The starting design was a 74-residue minibinder that laid two helices against its target, a metallo-beta-lactamase domain-containing protein from Micrococcales.

Target sequence: MSRALETIVQQVHLPAGMAGPDKLSFDVRCFVLPIAEGIVLIDTGLAGSIVEIELALDRVGAGWSDVSDVVLTHSHPDHVGGLDDVLSRTTGVAVWAGDGESDAVVPGGLLQPASDGQQIRGLRVIRTPGHTEGHLSLMLEDEGLMFVGDTVGVMDGTMVRPPAPFTADPAEAERSLWKIADMSPDRMVFSHGAELRDAGSRLLALLEEPSVAP

Starting binder: MSSSEREEERRELREFIRAQIEYIRGLVERFAEHIEEFLGSPSEELYRRSKDYIKAISIALDQLEELIEALARQ

Modelled complex:
Amino acid sequence: MSRALETIVQQVHLPAGMAGPDKLSFDVRCFVLPIAEGIVLIDTGLAGSIVEIELALDRVGAGWSDVSDVVLTHSHPDHVGGLDDVLSRTTGVAVWAGDGESDAVVPGGLLQPASDGQQIRGLRVIRTPGHTEGHLSLMLEDEGLMFVGDTVGVMDGTMVRPPAPFTADPAEAERSLWKIADMSPDRMVFSHGAELRDAGSRLLALLEEPSVAP
Amino acid sequence: MSSSEREEERRELREFIRAQIEYIRGLVERFAEHIEEFLGSPSEELYRRSKDYIKAISIALDQLEELIEALARQ
């Protein structure tokens, strides 16, 4: 059965000097994914996201008791900002992240390491390190849909690498992008920016450009 | 920062402030719709949702204050 993916979008405006010499305006996206056994949340957005997540749950006819898993692509603040709120509304939810993400984000016993190739409720874990050490992407194979986190994003309709200050290991991130390209997903959804048509071709075009950030 | 760069930063901060105000307006409107349900039939679930809206509005106001302070420092 086809799944009704819900996308939560929060807007960020950072004045010049806050995250670098230039201002930044971008969106932050996290996802509500219905599955046969309930709901998987993919990231939790920025603080305040819980009202948007609940609205998305309502739109798919679900409630907090239907949420079985939270999968974090990585532990940057714009992906874990709603996590405490989500945990306060749920019971027995499993929280997943890749090895190398900070345990300080989710105190003991709740964070479960997700291994490359592991299946979480029909999502295949793909380790895509570089942006962070433990960054993971997720593949919903029956729909050809890949959640790519911050491996790439979209700015003004153009696929772009994340800003250099936010990427821990650019060379490893580049290898992870080739890994994604080799998987040839039909669709990609991003944690920053709207879904693009022909994402596979756009990713290949991006990889023909140097990954040098000055 | 040159005076030209400061003028541009101020213009951009004004745009961000306006956008944040519109976001807060939307949150308050959604909260106002929700609160009528709570007032009509209070429950623990609706109380928690009310608290969620109050928290989201409070966070958005803190962000607005930061933008206003940044503009004032220009």

All structures here were computed, and every verdict on binding is a prediction from a modelled interface, not a measurement.

On the binder's first helix, E9, E12, L13 and F16 met a target patch formed by loop residues P15, A16 and K23 and strand residue H13. Further along, binder R30 paired with target E52. The second helix placed D52, Y53, A56 and I59 over the target's nonpolar A47, I50 and V51, while binder L67 reached target P15. Binder R49, D52 and K55 formed salt bridges with target E54, R89 and D85, respectively. Each trial was made from, and compared with, the best design so far, called the parent.

Trial 1, R30→M/R49→K/D52→E, scored far below the parent. The original residues had formed salt bridges with target E52, E54 and R89. Methionine removed one charge, and the other two substitutions kept their charges but altered their reach. The variant could not be placed reliably on the target, so its contacts were unknown, and no single substitution could be blamed.

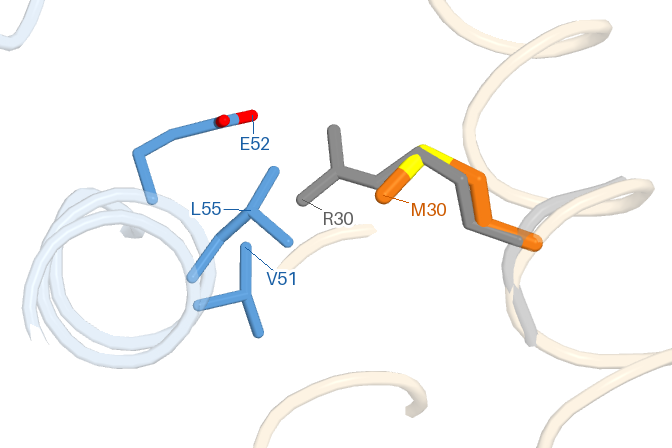
Binder R30→M overlaid on the parent's pose near target V51, E52 and L55, with the old side chain gray, the new one orange and target residues blue. Dashes in these pictures mark polar contacts in a single prediction; some don't hold up in repeat predictions, and the text doesn't count them.

In trial 2, E12→I was predicted to diminish binding greatly. Binder E12, on the first helix, had rested against target K23, and the variant had no dependable docked position. A flexible, acidic side chain probably suited the neighbouring lysine better than a branched hydrocarbon did.

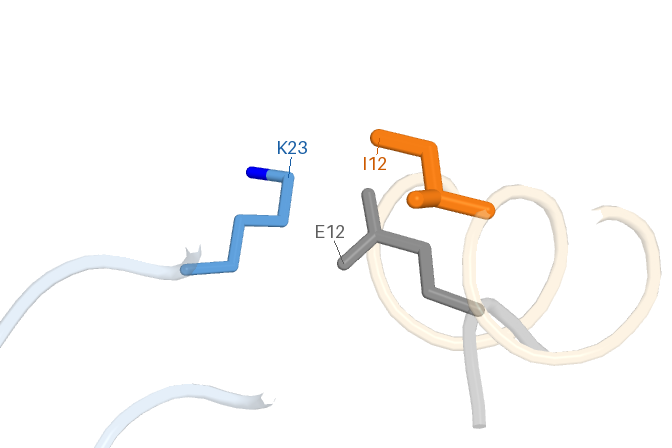
Binder E12→I beside target K23.

With R49→E/I59→G in trial 3, the modelled interface deteriorated sharply. Binder R49 had paired with target E54, and binder I59 had covered target A47. No trustworthy pose emerged. Placing an acid opposite another acid could have hurt, as could glycine, which offers no side chain for packing and tends to loosen a helix.

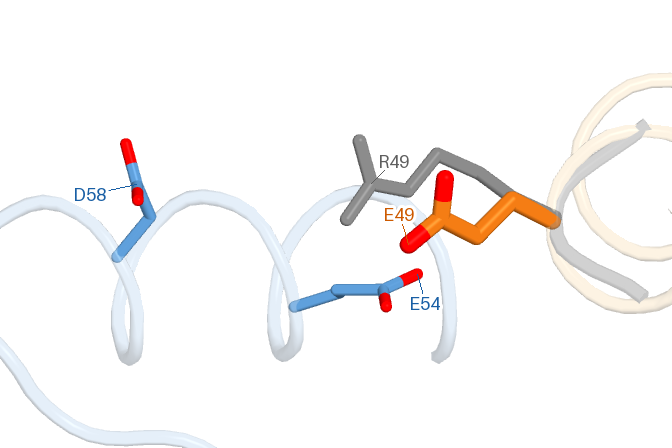
Binder R49→E near target E54 and D58.

Trial 4 introduced R48→S/L67→K and was predicted to bind far worse. On the second helix, R48 had only grazed target R89, whereas L67 had leaned on target P15. A charged lysine would plausibly be a poor partner for that proline ring, but the variant's placement was uncertain and the two effects could not be separated.

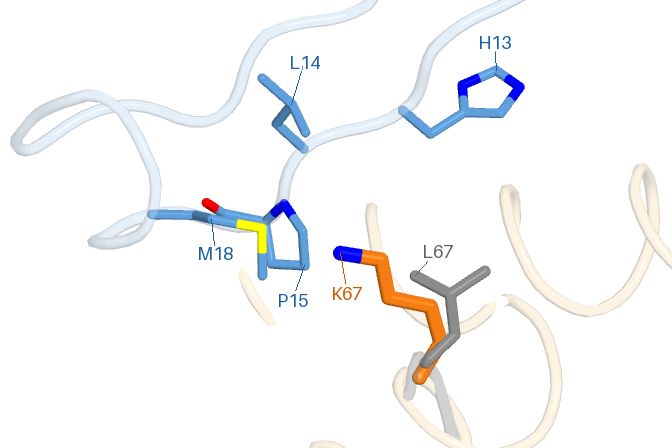
Binder L67→K overlaid on the parent's pose, with target H13, L14, P15 and M18.

The E9→D/Y23→F pair of trial 5 scored well below the parent. Binder E9 had hydrogen-bonded to the backbone of target A16, and binder Y23 had lightly brushed target E52. Shortening the acid or removing the tyrosine hydroxyl may have cost a polar interaction, although no reliable pose was available to confirm either explanation.

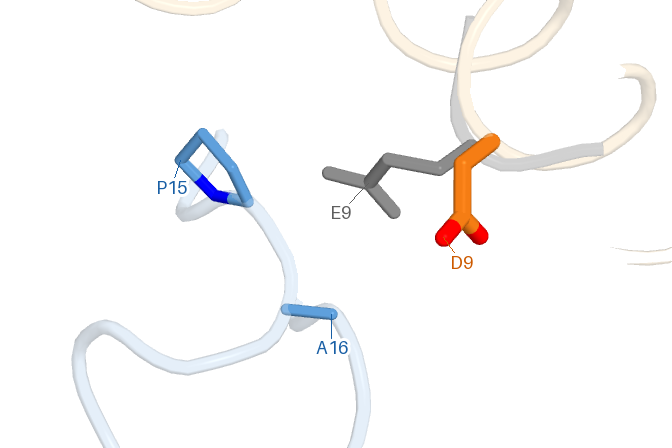
Binder E9→D overlaid on the parent's pose, with target P15 and A16.

Trial 6, L27→D/R49→F/L67→A, was predicted to bind worse. Binder L27 had sat at the fringe of target V51 and E52, so aspartate there risked charge repulsion. Phenylalanine could not replace the salt bridge to target E54, and alanine offered less surface to target P15. Any of these might have mattered, and the model gave no firm binding position.

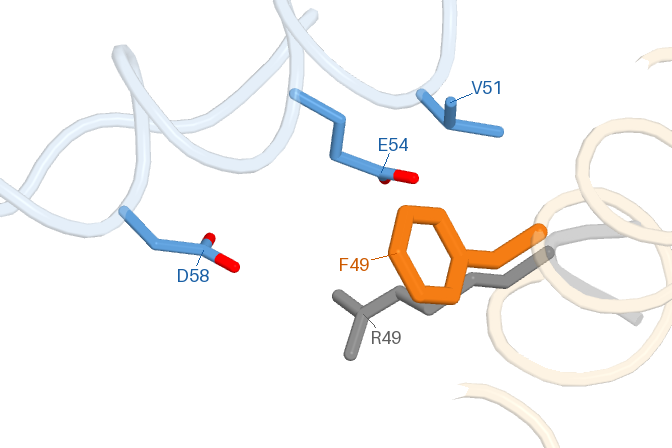
Binder R49→F overlaid on the parent's pose, with target V51, E54 and D58.

In trial 7, the modelled interface deteriorated greatly with R49→H alone. The arginine had both lain against target E54 and paired with its charge. Histidine is shorter and mostly neutral, and the variant could not be docked convincingly. This isolated substitution suggested that the position needed a long, positive side chain, and that losing arginine may also have contributed in trials 1, 3 and 6.

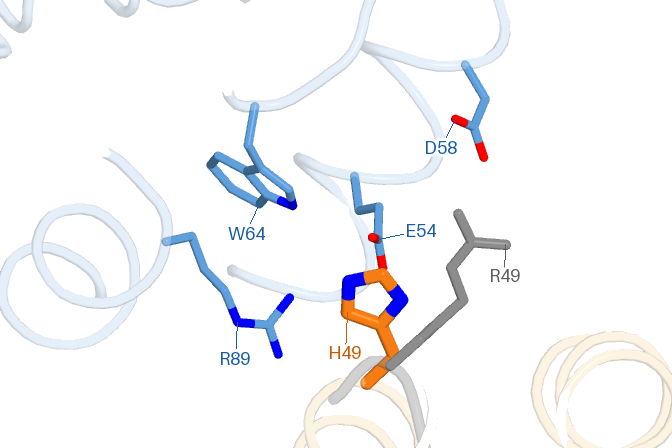
Binder R49→H with target E54, D58, W64 and R89.

Trial 8 combined L27→A/D52→T/L67→F and scored far below the parent. Binder D52 had touched target I50 and bridged to target R89, while sitting near the like charge of target E54. Threonine would remove both the repulsion and the attraction. The two leucine sites, near target V51 and P15, changed size as well, and without a settled pose the cause remained open.

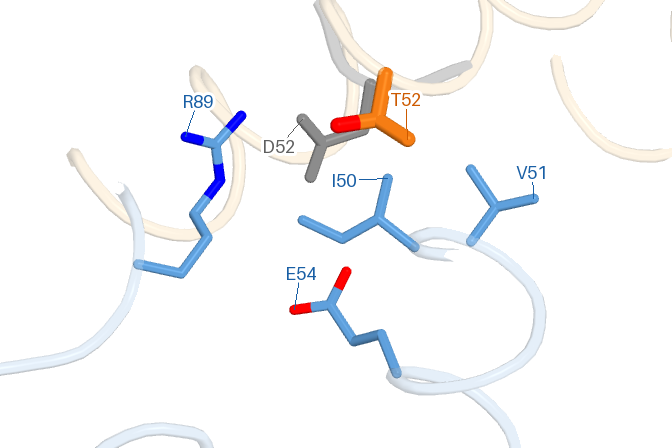
Binder D52→T overlaid on the parent's pose, with target I50, V51, E54 and R89.

In trial 9, E8→R/L13→Y/E66→M was predicted to boost binding greatly. Binder Y13 kept the leucine's contact with target P15, added packing against target K23 and hydrogen-bonded to the backbone of target A16. Binder E9 gave up its own bond to that backbone and formed a salt bridge with K23. On the second helix, M66 settled against target P15 and M18, where glutamate had made no lasting contact.

Binder position 8 had no steady partner before or after. The gain therefore probably came from tyrosine and methionine covering the target's loops more fully, though neither was tested alone. This variant became the parent.

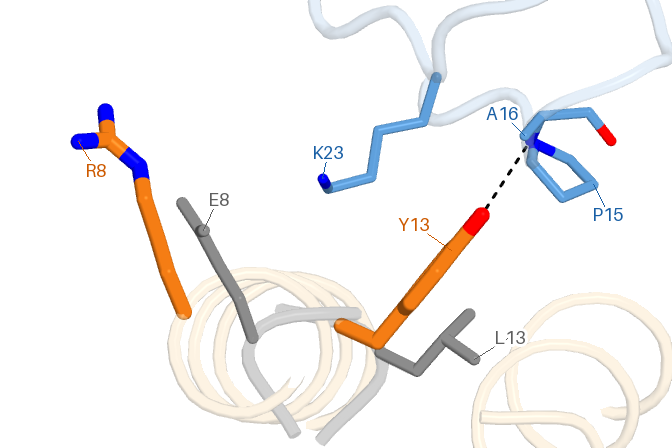
Binder L13→Y/E8→R with target P15, A16 and K23.

Trial 10, E9→I, scored below the new parent. The salt bridge from binder E9 to target K23 gave way to a glancing contact from isoleucine. As with binder position 12, the result suggested that an acid served better than a branched nonpolar residue near this lysine.

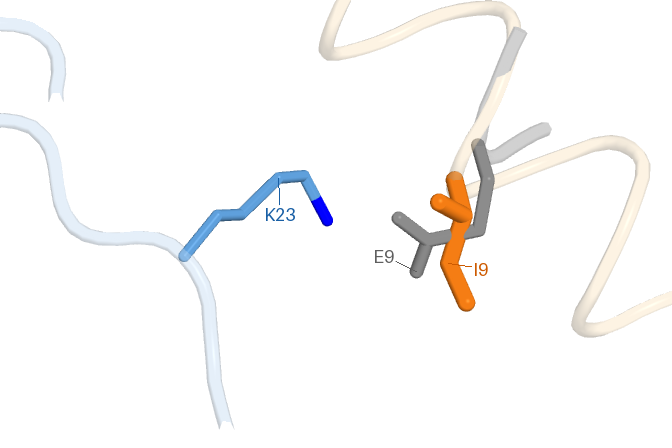
Binder E9→I beside target K23.

R48→K, in trial 11, left predicted binding about the same. Binder R48 had lain against target R89, bringing two positive groups close together. Lysine kept the packing without the close approach of charges, but this brought no clear benefit, and the parent retained arginine.

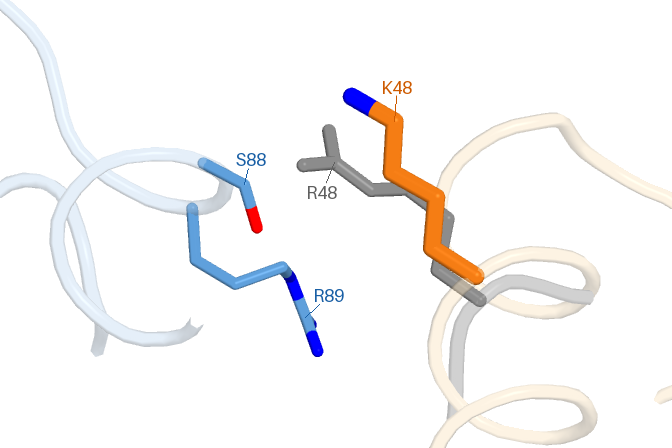
Binder R48→K near target S88 and R89.

Trial 12 made E12→Y/Y13→M, and the variant was predicted to bind far worse. In the parent, binder E12 had a salt bridge to target K23, while binder Y13 engaged target P15, A16 and K23. The new contacts could not be established. The substitutions removed both an acid and the hydrogen-bonding group at position 13, and either loss could have loosened the hold on these loops.

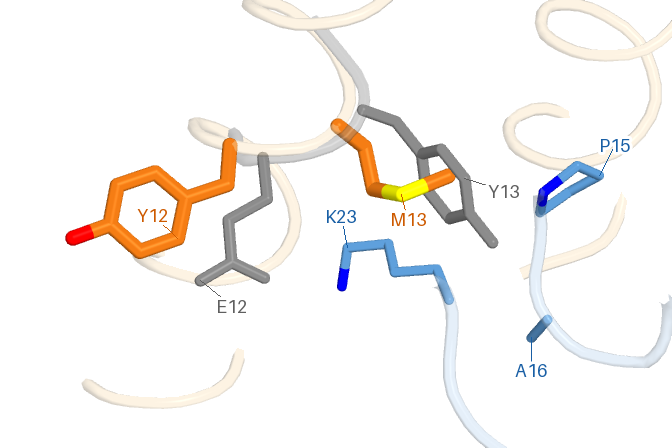
Binder E12→Y/Y13→M overlaid on the parent's pose, with target P15, A16 and K23.

With Y13→D/F16→D/Y53→H in trial 13, the modelled interface deteriorated markedly. Both new aspartates formed salt bridges with target K23, while binder E9 lost its bridge and binder E12 its packing there. Binder D13 lacked the tyrosine's contacts with target P15 and A16. Binder D16 touched target H13 and hydrogen-bonded to target S25, replacing the phenylalanine's broader packing across target H13, K23, L24 and S25.

Binder H53 stayed on target V51 and also reached L55. Elsewhere, binder Q20, Y23 and R30 gained contacts with target H13, Q11 and L55, respectively. These additions apparently could not make up for what was lost around the loops.

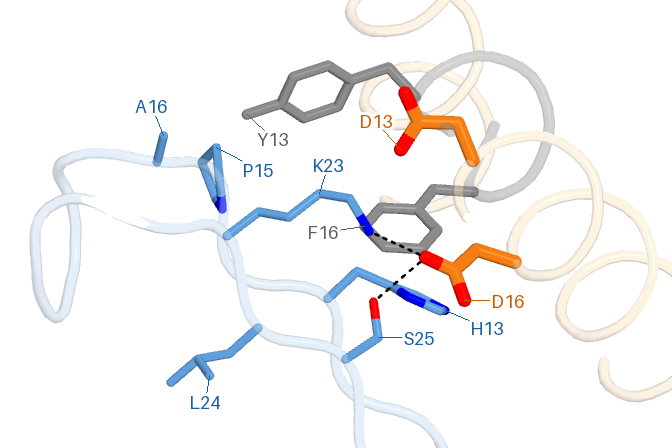
Binder Y13→D/F16→D with target H13, P15, A16, K23, L24 and S25.

Trial 14, A19→E, scored above the parent. Alanine on the first helix had scarcely reached target H13, whereas the longer glutamate formed a hydrogen bond with it. As the only substitution, it accounted for the gain, most likely by giving the histidine on this strand a polar partner. Binder E19 was carried forward.

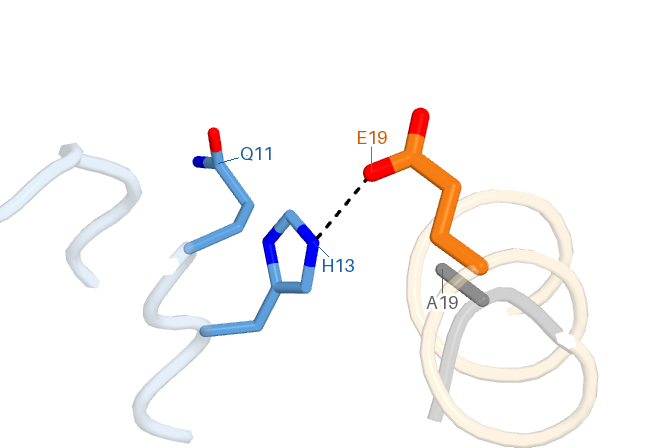
Binder A19→E near target Q11 and H13.

In trial 15, the modelled interface improved with F16→D/S50→I. Binder F16 had lain across target H13, K23 and S25. Aspartate stayed against H13, hydrogen-bonded to it and formed a salt bridge with K23, while binder E9 and E12 lost their bridges to that lysine. Further away, binder Y23 gained a hydrogen bond to target E52, binder R30 met target L55, and binder R49 added a salt bridge to target D58.

Binder position 50 made no persistent contact as serine or isoleucine, so D16 was the likelier contributor, although an indirect effect of the isoleucine could not be excluded. The same aspartate had appeared in trial 13, where binder Y13 was absent. Both substitutions passed into the parent.

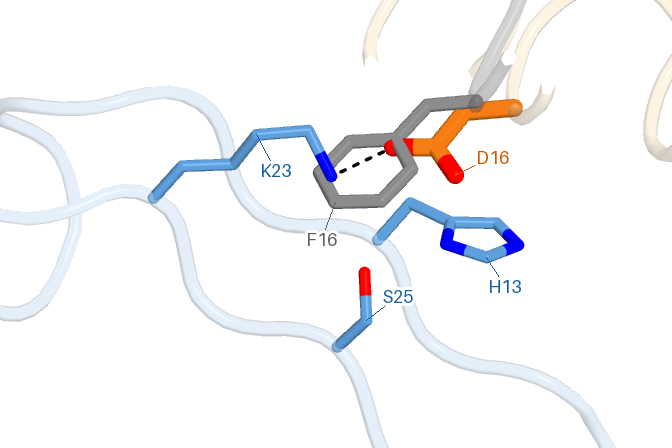
Binder F16→D with target H13, K23 and S25.

Trial 16, Q20→D/Y53→H, scored about level with the parent and was not kept. Binder Q20 had no steady partner, and aspartate only skimmed target H13. Histidine preserved the tyrosine's packing against target V51. With Y53→H tolerated here and F16→D in trial 15, Y13→D became the leading suspect for the result of trial 13, though the backgrounds differed.

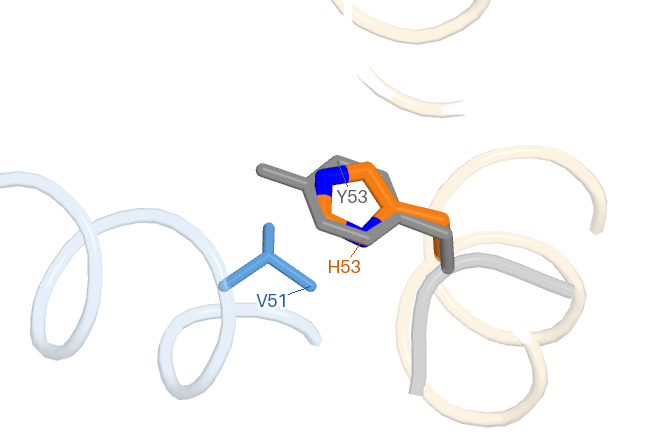
Binder Y53→H beside target V51.

Predicted binding was essentially unchanged by I68→L in trial 17. Neither side chain made lasting contact with the target from this site on the second helix, which fitted the indifference to an exchange of similar nonpolar residues. The parent kept isoleucine.

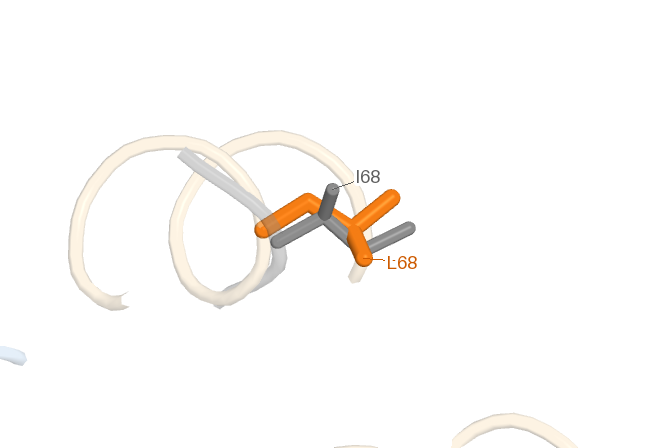
Binder I68→L, with no target residue near enough to be drawn.

In trial 18, D16→G/D52→Q was predicted to diminish binding severely. Binder D16 had engaged target H13 and K23, and binder D52 had engaged target I50 and R89. Each helix thus lost an acid that had formed a salt bridge, and glycine may also have destabilized the first helix. The variant had no reliable pose, and the share of each substitution was unknown.

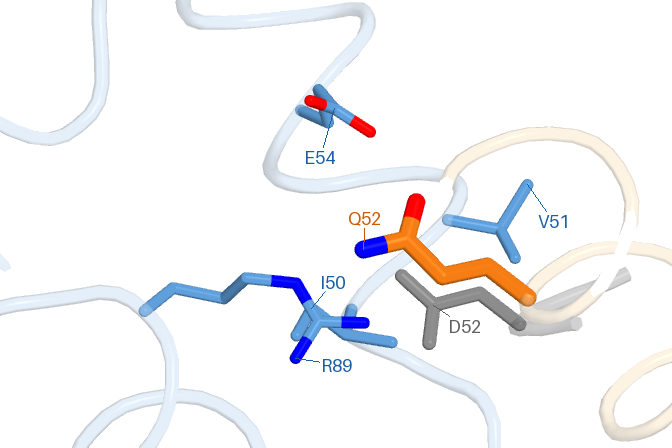
Binder D52→Q with target I50, V51, E54 and R89.

The best design overall came from trial 15 and carried E8→R/L13→Y/F16→D/A19→E/S50→I/E66→M. Its interface was modelled with confidence, and it was predicted to bind far better than the starting design.

Final binder: MSSSERERERREYREDIREQIEYIRGLVERFAEHIEEFLGSPSEELYRRIKDYIKAISIALDQLEMLIEALARQ

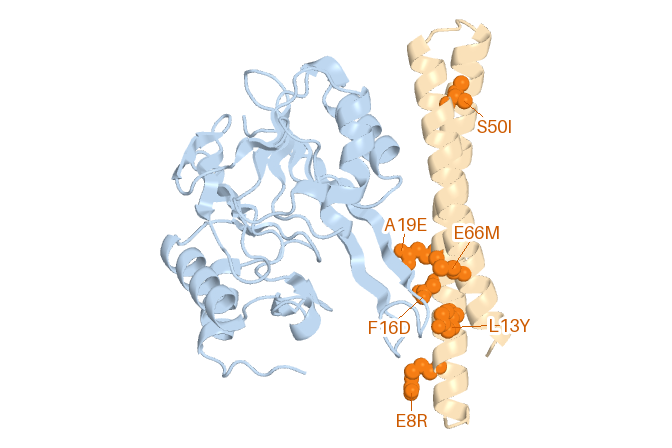
The whole final complex, with the target pale blue, the binder pale orange and side chains that differ from the start as orange spheres.

Against the target's loops and adjoining strand, the predictions favored a mixture of packing and well-placed acids. Tyrosine at binder position 13 covered target P15 and K23 and bonded to the A16 backbone. Nonpolar binder residues M66, L67 and A70 finished against target M18, H13 and P15, respectively. Acids at binder positions 12, 16 and 19 suited target K23 and H13, with the case for D16 resting on a paired substitution made while Y13 was present.

Along the target's helices, the favored designs kept a nonpolar centre edged by complementary charges. Binder Y53, A56 and I59 covered target V51 and A47. Binder R30, R49 and K55 faced target E52, E54, D58 and D85, and binder D52 faced target R89. Of these charged binder positions, only R49 was tested alone.

The predictions argued against replacing binder R49 or putting isoleucine at positions 9 or 12. On the weaker evidence of combined substitutions, they also disfavored losing binder Y13, D52 or L67, or introducing glycine at helical contact sites. Conservative substitutions at binder positions 48 and 68 made little predicted difference.